# Fitting a nanobody to ribosomal silencing factor RsfS

How does a binder grip a surface where greasy rings lie among charged side chains? Burying the rings is favorable, but burying a charge without a partner is costly. This site on RsfS from Spirochaetota poses that problem across helices, strands and loops.

Target: MEKTVSLRDAAVQLGKLVQDHKGVDVVVLDVTGRNSWADYFVIATVTSGAHSRGLQKNIYEQLKALDLEIHPARRKLPDGDEWTLIDLGPVIVHLMTPMARGFYDLEKLWFGAPNLLAE

Starting nanobody: QVQLQESGGGLVQAGGSLRLSCAASGTIFSNLALGWYRQAPGKERELVAGIRTDGKAYYADSVKSRFTISRDNAKNTVYLQMNSLKPEDTAVYYCAAFEYDGEINIYWGQGTQVTVSS

Computed backbone of the complex, before any changes:
Amino acid sequence: MEKTVSLRDAAVQLGKLVQDHKGVDVVVLDVTGRNSWADYFVIATVTSGAHSRGLQKNIYEQLKALDLEIHPARRKLPDGDEWTLIDLGPVIVHLMTPMARGFYDLEKLWFGAPNLLAE
Amino acid sequence: QVQLQESGGGLVQAGGSLRLSCAASGTIFSNLALGWYRQAPGKERELVAGIRTDGKAYYADSVKSRFTISRDNAKNTVYLQMNSLKPEDTAVYYCAAFEYDGEINIYWGQGTQVTVSS
């Protein structure tokens, strides 16, 4: 039987991975049809730079299994640990401290997008 | 195309105050979220304070209660009022603007030096 991972399923599995590694308030937003360059955003709060780097390592280790790969950075973000963007092509991961998540308010840009991790 | 120009830096004694200003041009200012960042020698640039388009302000724990970010949309300017300054506040302070127009666009100023002597 041929095994395939849909992009949607890959995004959901990434969100669950982040939750499993103690990411806080994790959302997976389905933004298909709402912009032209990404289909899914995984957004989570991290508690420290070390936590963020640990999460990044766990994500990188699972990319092949999810049929995803690191995409060259399309945006230059601020230095430091407050906000990390991982560009996986059609899936973008955002890891932010609580203060940064409140300030940047990225979820507002896609108000009304389904959260695939909602109950 | 957004351009940012900081001013108001300088040398001040511990316990003193400074007010930084950042004038923006090249877009509709009320659509920008604005932040102040600082970078001390040998350290990474850190977010100090941010203010959203709706005026809600956010602060790093290290400056909470001492610094106040504000915006004047009529003057296209964001301010950072810095009170009770400490030597550890010494850094280059940068203004940044965030334009959310289907993408995340980030613009930086040139920076202004703040030096707090003990």

Numbering is sequential along each chain, not by antibody convention. All structures and outcomes here are computed by a model, not measured in an assay. Each trial makes replacements in the binder and is compared with the baseline, the best design so far.

## Trial 1: Y58H/Y59I/F98H

Q: Binder Tyr58, in CDR2, rests on target Met99, Gly102 and Phe103, while Tyr59 grazes that methionine. Binder Phe98, in CDR3, meets target Trp83, Phe103 and Tyr104. Does Y58H/Y59I/F98H weaken predicted binding?

A: Yes, greatly, and the model cannot place the binder reliably. Histidines may be too polar for these greasy contacts.

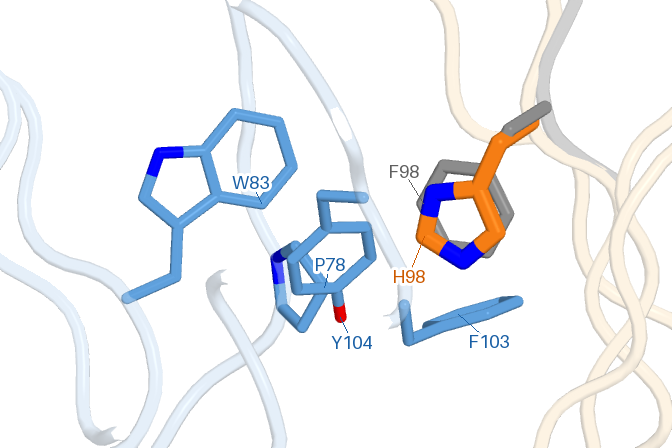
F98H overlaid on the baseline pose near target Trp83 and Phe103, with old side chains gray, new ones orange and target residues blue. Dashes in these pictures mark polar contacts in a single prediction; only those that persist from model to model count as bonds in the text.

## Trial 2: G35M/Y100Q/G102Y/I104T

Q: Binder Gly35 grazes target Phe103. In CDR3, Tyr100 touches target Leu109, Gly102 hydrogen-bonds to target Trp37, and Ile104 contacts target Trp83 and Leu106. Keep or toss G35M/Y100Q/G102Y/I104T?

A: Toss; predicted binding worsens sharply, with no dependable pose. Enlarged glycines may crowd the interface, and threonine offers less nonpolar surface.

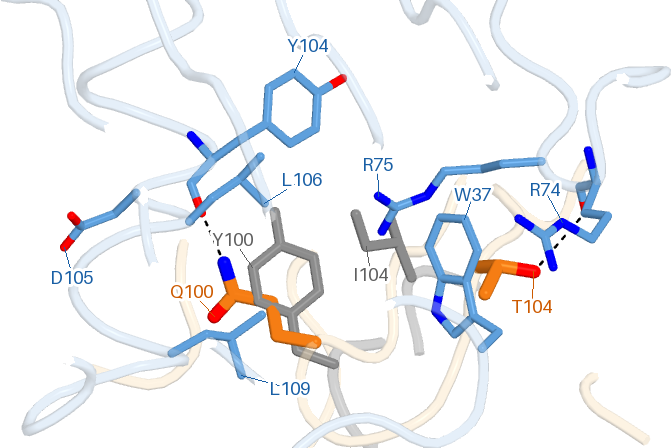
I104T and Y100Q near target Trp37, Leu106 and Leu109.

## Trial 3: D54N/Y58R/I104V

Q: Binder Asp54 skims target Lys108, while binder Tyr58 and Ile104 make nonpolar contacts. Might you tell me whether D54N/Y58R/I104V weakens predicted binding?

A: Yes, considerably, leaving the pose uncertain. Arginine plausibly suits the uncharged patch around target Met99 poorly.

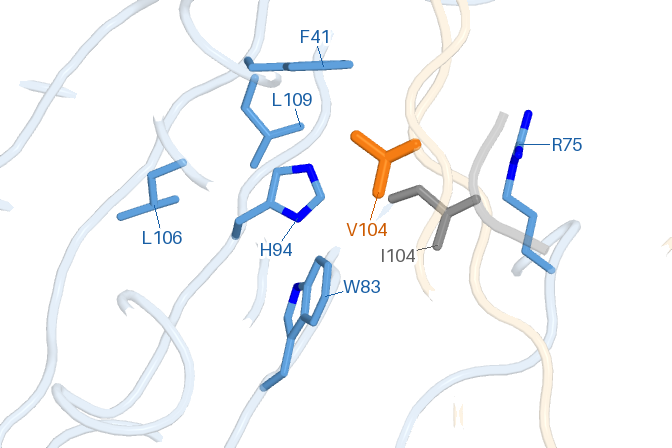
I104V near target Trp83, His94 and Leu106.

## Trial 4: L34F/Y58W/G102L/I104V

Q: Binder Leu34 and Tyr58 neighbor target Phe103; binder Gly102 and Ile104 hydrogen-bond through their backbones to target Trp37 and Arg75, respectively. Does L34F/Y58W/G102L/I104V make a weaker predicted binder?

A: Yes, far weaker, with no trustworthy placement. Every new residue is hydrophobic, so shape probably matters as well as greasiness.

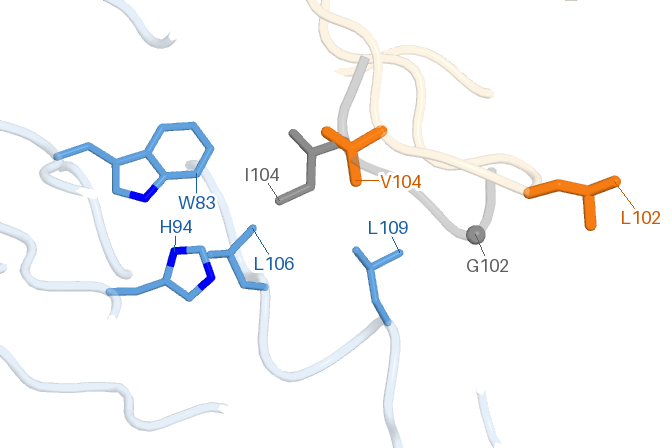
I104V and G102L overlaid on the baseline pose near target Trp83 and Leu109.

## Trial 5: Y58T/F98G/I104V

Q: Binder Tyr58 and Phe98 share target Phe103, while binder Phe98 and Ile104 share target Trp83. Y58T/F98G/I104V: keep or toss?

A: Toss; predicted binding falls steeply and the pose is unresolved. Every side chain shrinks, probably uncovering the target's rings.

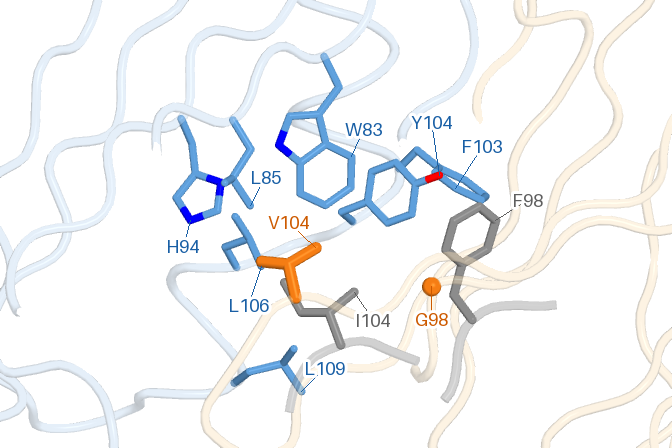
I104V and F98G near target Trp83, Phe103 and Tyr104.

## Trial 6: R52L/Y58W/E103A

Q: Binder Arg52 forms a salt bridge with target Asp105, binder Glu103 forms one with target Arg75, and binder Tyr58 covers target Met99. Would you expect R52L/Y58W/E103A to weaken binding?

A: The prediction is much weaker, without a reliable pose. Neither new aliphatic residue can pair a charge, though the tryptophan could also be responsible.

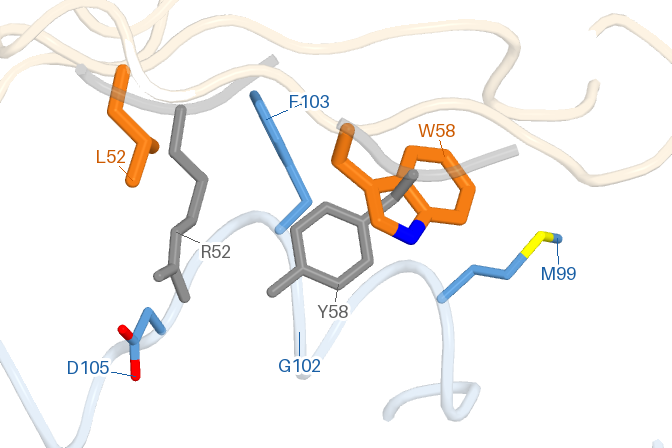
R52L and Y58W near target Met99, Phe103 and Asp105.

## Trial 7: G50H/F98Y/E103H

Q: Binder Gly50 lies just beside target Phe103, binder Phe98 sits among target rings, and binder Glu103 pairs with target Arg75. Does G50H/F98Y/E103H weaken modelled binding?

A: Yes, severely, and no clear pose emerges. There may be little room for histidine at binder position 50 or a hydroxyl at 98.

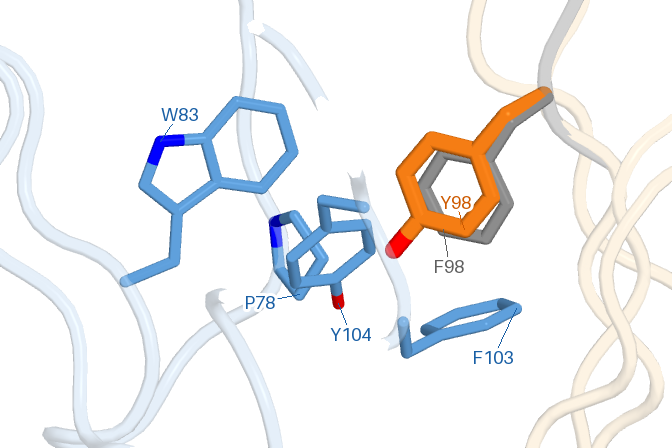
F98Y overlaid on the baseline pose near target Trp83, Phe103 and Tyr104.

## Trial 8: F98M/Y100G/G102M

Q: Binder Phe98 leans on target Tyr104, whose backbone hydrogen-bonds with binder Tyr100. Binder Gly102 bonds to target Trp37. Keep or toss F98M/Y100G/G102M?

A: Toss; predicted binding is far poorer and the placement doubtful. Removing rings and relocating a glycine could reshape CDR3.

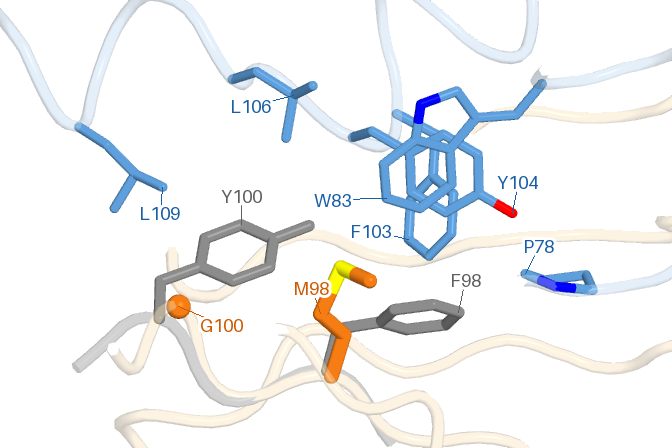
F98M and Y100G overlaid on the baseline pose near target Tyr104 and Leu109.

## Trial 9: Y58F/Y100A/E103D/I104M

Q: Binder Tyr58, Tyr100, Glu103 and Ile104 meet target Met99, Leu109, Arg75 and Trp83, respectively. I wonder, does Y58F/Y100A/E103D/I104M weaken predicted binding?

A: Not weaker, just about equivalent, so the baseline stays. Binder Phe58 keeps tyrosine's contacts, suggesting the hydroxyl is dispensable. Binder Ala100 hardly reaches the target and Asp103 loses the salt bridge, but Met104 extends to target Trp37, Phe41 and His94. Gains and losses may cancel.

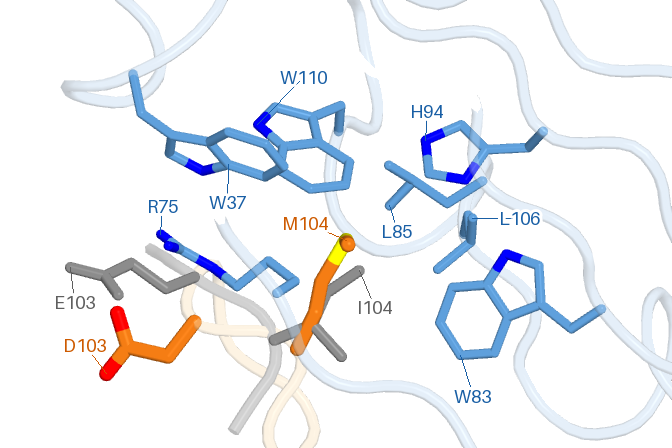
I104M and E103D near target Trp37, Arg75 and His94.

## Trial 10: I51E/Y58S/F98W

Q: Binder Ile51 brushes target Phe103, which binder Tyr58 and Phe98 both lie against. Does I51E/Y58S/F98W make a weaker predicted binder?

A: Yes, by far, with no settled pose. Glutamate could disturb the fold, serine covers little, and tryptophan may not fit.

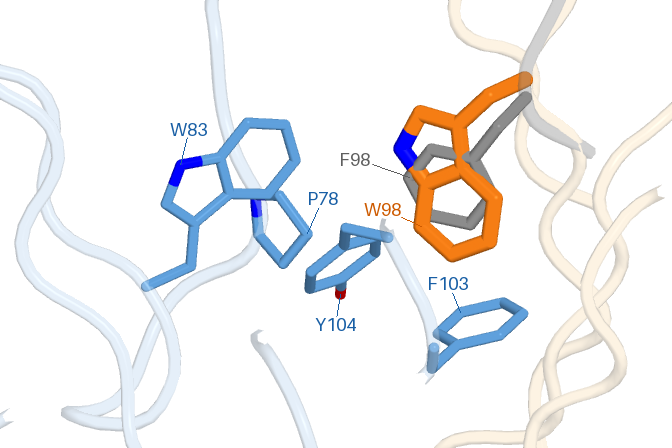
F98W overlaid on the baseline pose near target Pro78, Trp83 and Phe103.

## Trial 11: G50I/I51T/Y58N

Q: Binder Gly50 and Ile51 skirt target Phe103, and binder Tyr58 presses on it. G50I/I51T/Y58N: keep or toss?

A: Toss; predicted binding drops heavily and the pose is unreliable. Crowding at binder position 50 or polarity at 58 could explain it.

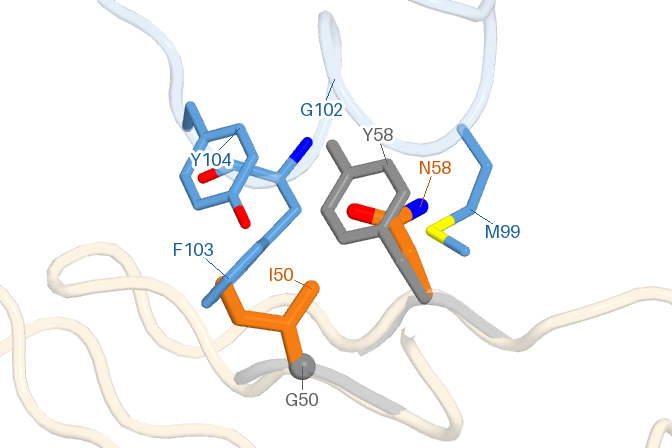
Y58N and G50I overlaid on the baseline pose near target Met99 and Phe103.

## Trial 12: L34Y/Y58F/E103Y/I106F

Q: Binder Leu34 grazes target Phe103 and binder Tyr58 covers it. Binder Glu103 pairs with target Arg75, and binder Ile106 touches target Leu77. Could you say whether L34Y/Y58F/E103Y/I106F weakens predicted binding?

A: Not weaker; stronger, in fact, and this becomes the baseline. Binder Tyr34 stays peripheral and Phe58 preserves its contacts. Binder Tyr103 trades the salt bridge for packing against target Trp37 and Arg75, while binder Phe106 adds target Pro78, Trp83 and Tyr104. Broader nonpolar burial likely helps, though no replacement is tested alone.

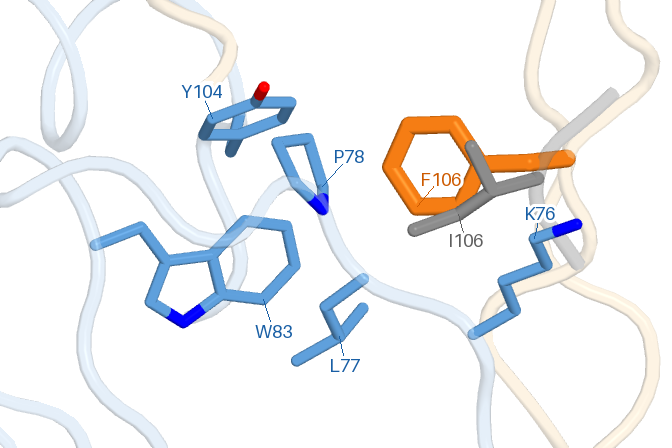
I106F near target Leu77, Pro78, Trp83 and Tyr104.

## Trial 13: A33K/K56I/I104F

Q: Binder Ala33 now only skims target Phe103, binder Lys56 has no lasting contact, and binder Ile104 rests on target Trp83. Does A33K/K56I/I104F weaken predicted binding?

A: No, it strengthens it, and all three carry forward. Binder Phe104 nestles among target Trp37, Trp83, Leu85, His94, Leu106 and Trp110, apparently filling an aromatic pocket. Binder Lys33 lies against target Phe103, while binder Ile56 remains uninvolved.

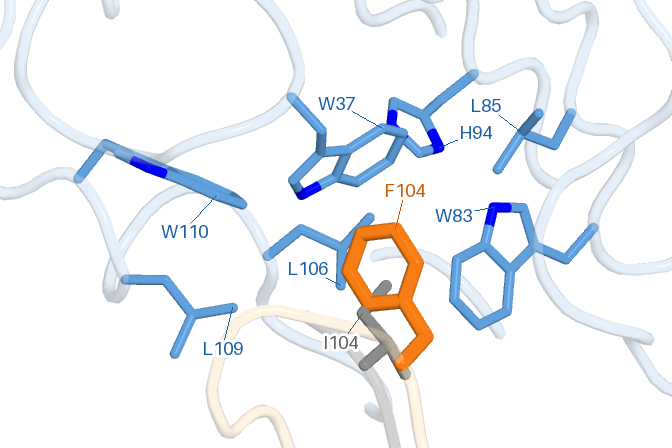
I104F near target Trp37, Trp83, Leu85 and His94.

## Trial 14: K33A/Y34I/F104M

Q: Binder Lys33 contacts target Phe103, binder Tyr34 brushes it, and binder Phe104 occupies the pocket. Keep or toss K33A/Y34I/F104M?

A: Toss; predicted binding worsens. Contacts at binder positions 33 and 34 change little, but Met104 loses target Leu85, Leu106 and Trp110 while gaining Phe41. A flexible chain probably fills this space less well than a ring.

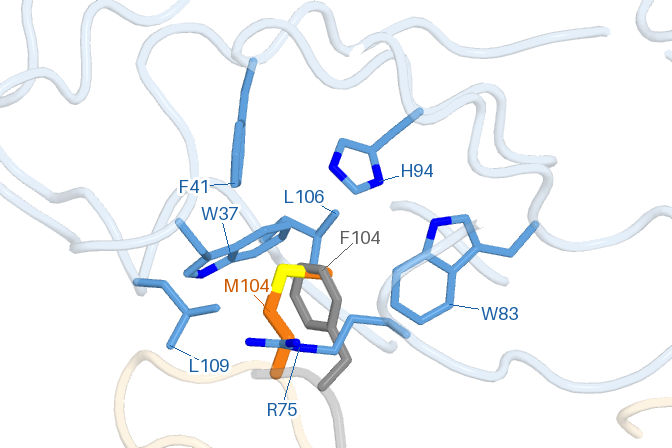
F104M near target Trp37, Phe41, Trp83 and His94.

## Trial 15: R52Y/F58P/Y59N/Y100V

Q: Binder Arg52 pairs with target Asp105, binder Phe58 and Tyr59 adjoin target Met99, and binder Tyr100 touches target Leu109 and Trp110. Would R52Y/F58P/Y59N/Y100V weaken predicted binding?

A: Yes, drastically, with no credible pose. Tyrosine cannot supply the salt bridge, and proline may distort the binder's strand.

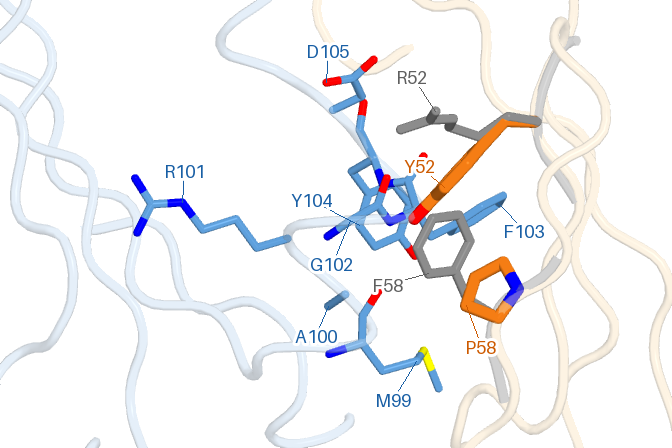
R52Y and F58P overlaid on the baseline pose near target Met99, Phe103 and Asp105.

## Trial 16: F58H/Y103D/F104M

Q: Binder Phe58 covers target Met99, Gly102 and Phe103, binder Tyr103 lies along target Arg75, and binder Phe104 fills the pocket. Does F58H/Y103D/F104M make a weaker predicted binder?

A: Yes, weaker, so the baseline stands. Binder His58 adds a hydrogen bond to target Gly102's backbone, and binder Asp103 forms a salt bridge with target Arg75. Yet binder Met104 again misses target Leu85, Leu106 and Trp110. The polar gains seemingly cannot repay the lost packing.

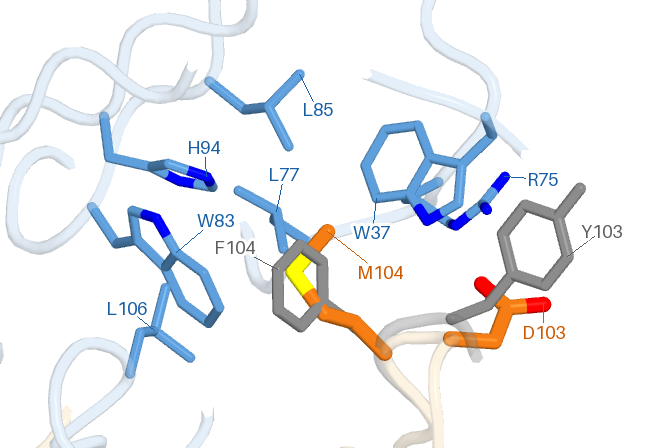
F104M and Y103D near target Arg75, Trp83 and Leu85.

## Trial 17: I51L/T53P/F58L

Q: Binder Ile51 grazes target Phe103, binder Thr53 has no consistent partner, and binder Phe58 covers the Met99 patch of the target. I51L/T53P/F58L: keep or toss?

A: Keep; predicted binding improves, giving a new baseline. Binder Leu58 holds the same partners, so a ring appears unnecessary there. Binder Leu51 and Pro53 gain no contacts, and changes elsewhere are mixed. Proline may stiffen CDR2, but the contacts do not explain the gain.

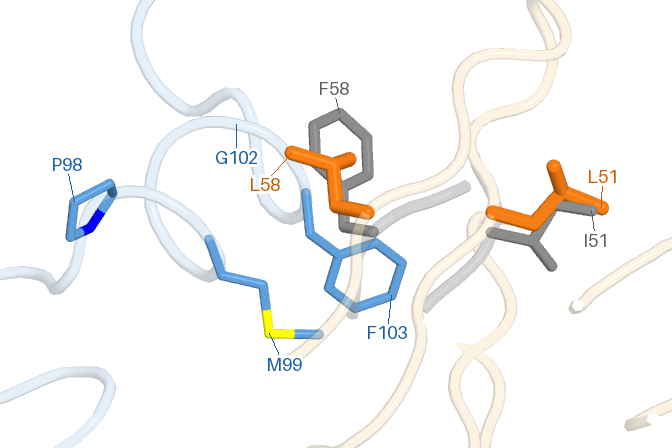
F58L and I51L near target Met99, Gly102 and Phe103.

## Trial 18: G35A/L51D/Y59W/Y100Q

Q: Binder Gly35 and Leu51 skim target Phe103, and binder Tyr59 skims target Met99. Binder Tyr100 hydrogen-bonds to target Trp37 and touches Leu109 and Trp110 there. Might G35A/L51D/Y59W/Y100Q weaken predicted binding?

A: Yes, markedly, and the pose shifts. Binder Gln100 bonds to target Tyr104's backbone but loses both tryptophans. The other replacements remain peripheral, though charge at binder position 51 may unsettle the fold.

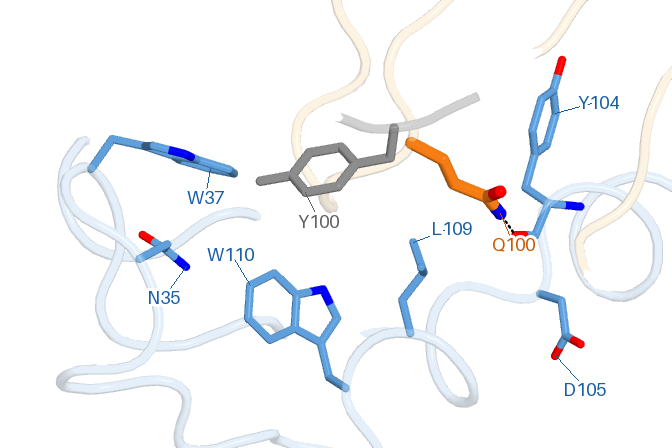
Y100Q near target Trp37, Tyr104, Leu109 and Trp110.

## What this target wants

The best design comes from trial 17 and carries A33K/L34Y/I51L/T53P/K56I/Y58L/E103Y/I104F/I106F. It has a confidently modelled interface and far stronger predicted binding than the start.

Final nanobody: QVQLQESGGGLVQAGGSLRLSCAASGTIFSNLKYGWYRQAPGKERELVAGLRPDGIALYADSVKSRFTISRDNAKNTVYLQMNSLKPEDTAVYYCAAFEYDGYFNFYWGQGTQVTVSS

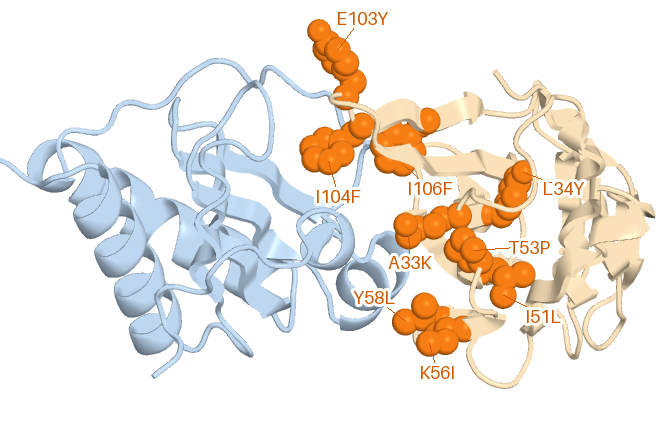
The final complex, with the target pale blue, the binder pale orange and replaced side chains as orange spheres.

The predictions favor an aromatic CDR3: Phe104 in the pocket lined by target Trp37, Trp83, Leu85 and His94, Phe106 over target Leu77 and Pro78, and Phe98 against target Trp83 and Tyr104. Binder Tyr103 lies along target Arg75, where a salt bridge seems optional, and binder Tyr100 covers target Leu109 and Trp110.

Around target Phe103, they favor leucine or phenylalanine at binder position 58, supported by Lys33 and framework Leu47, with binder Arg52 pairing with target Asp105.

They disfavor designs that replace binder Arg52 or Phe98, enlarge binder Gly35, Gly50 or Gly102, shrink position 104, or put polar residues at 51 or small polar ones at 58. Because replacements always come in groups, each of these preferences remains an inference.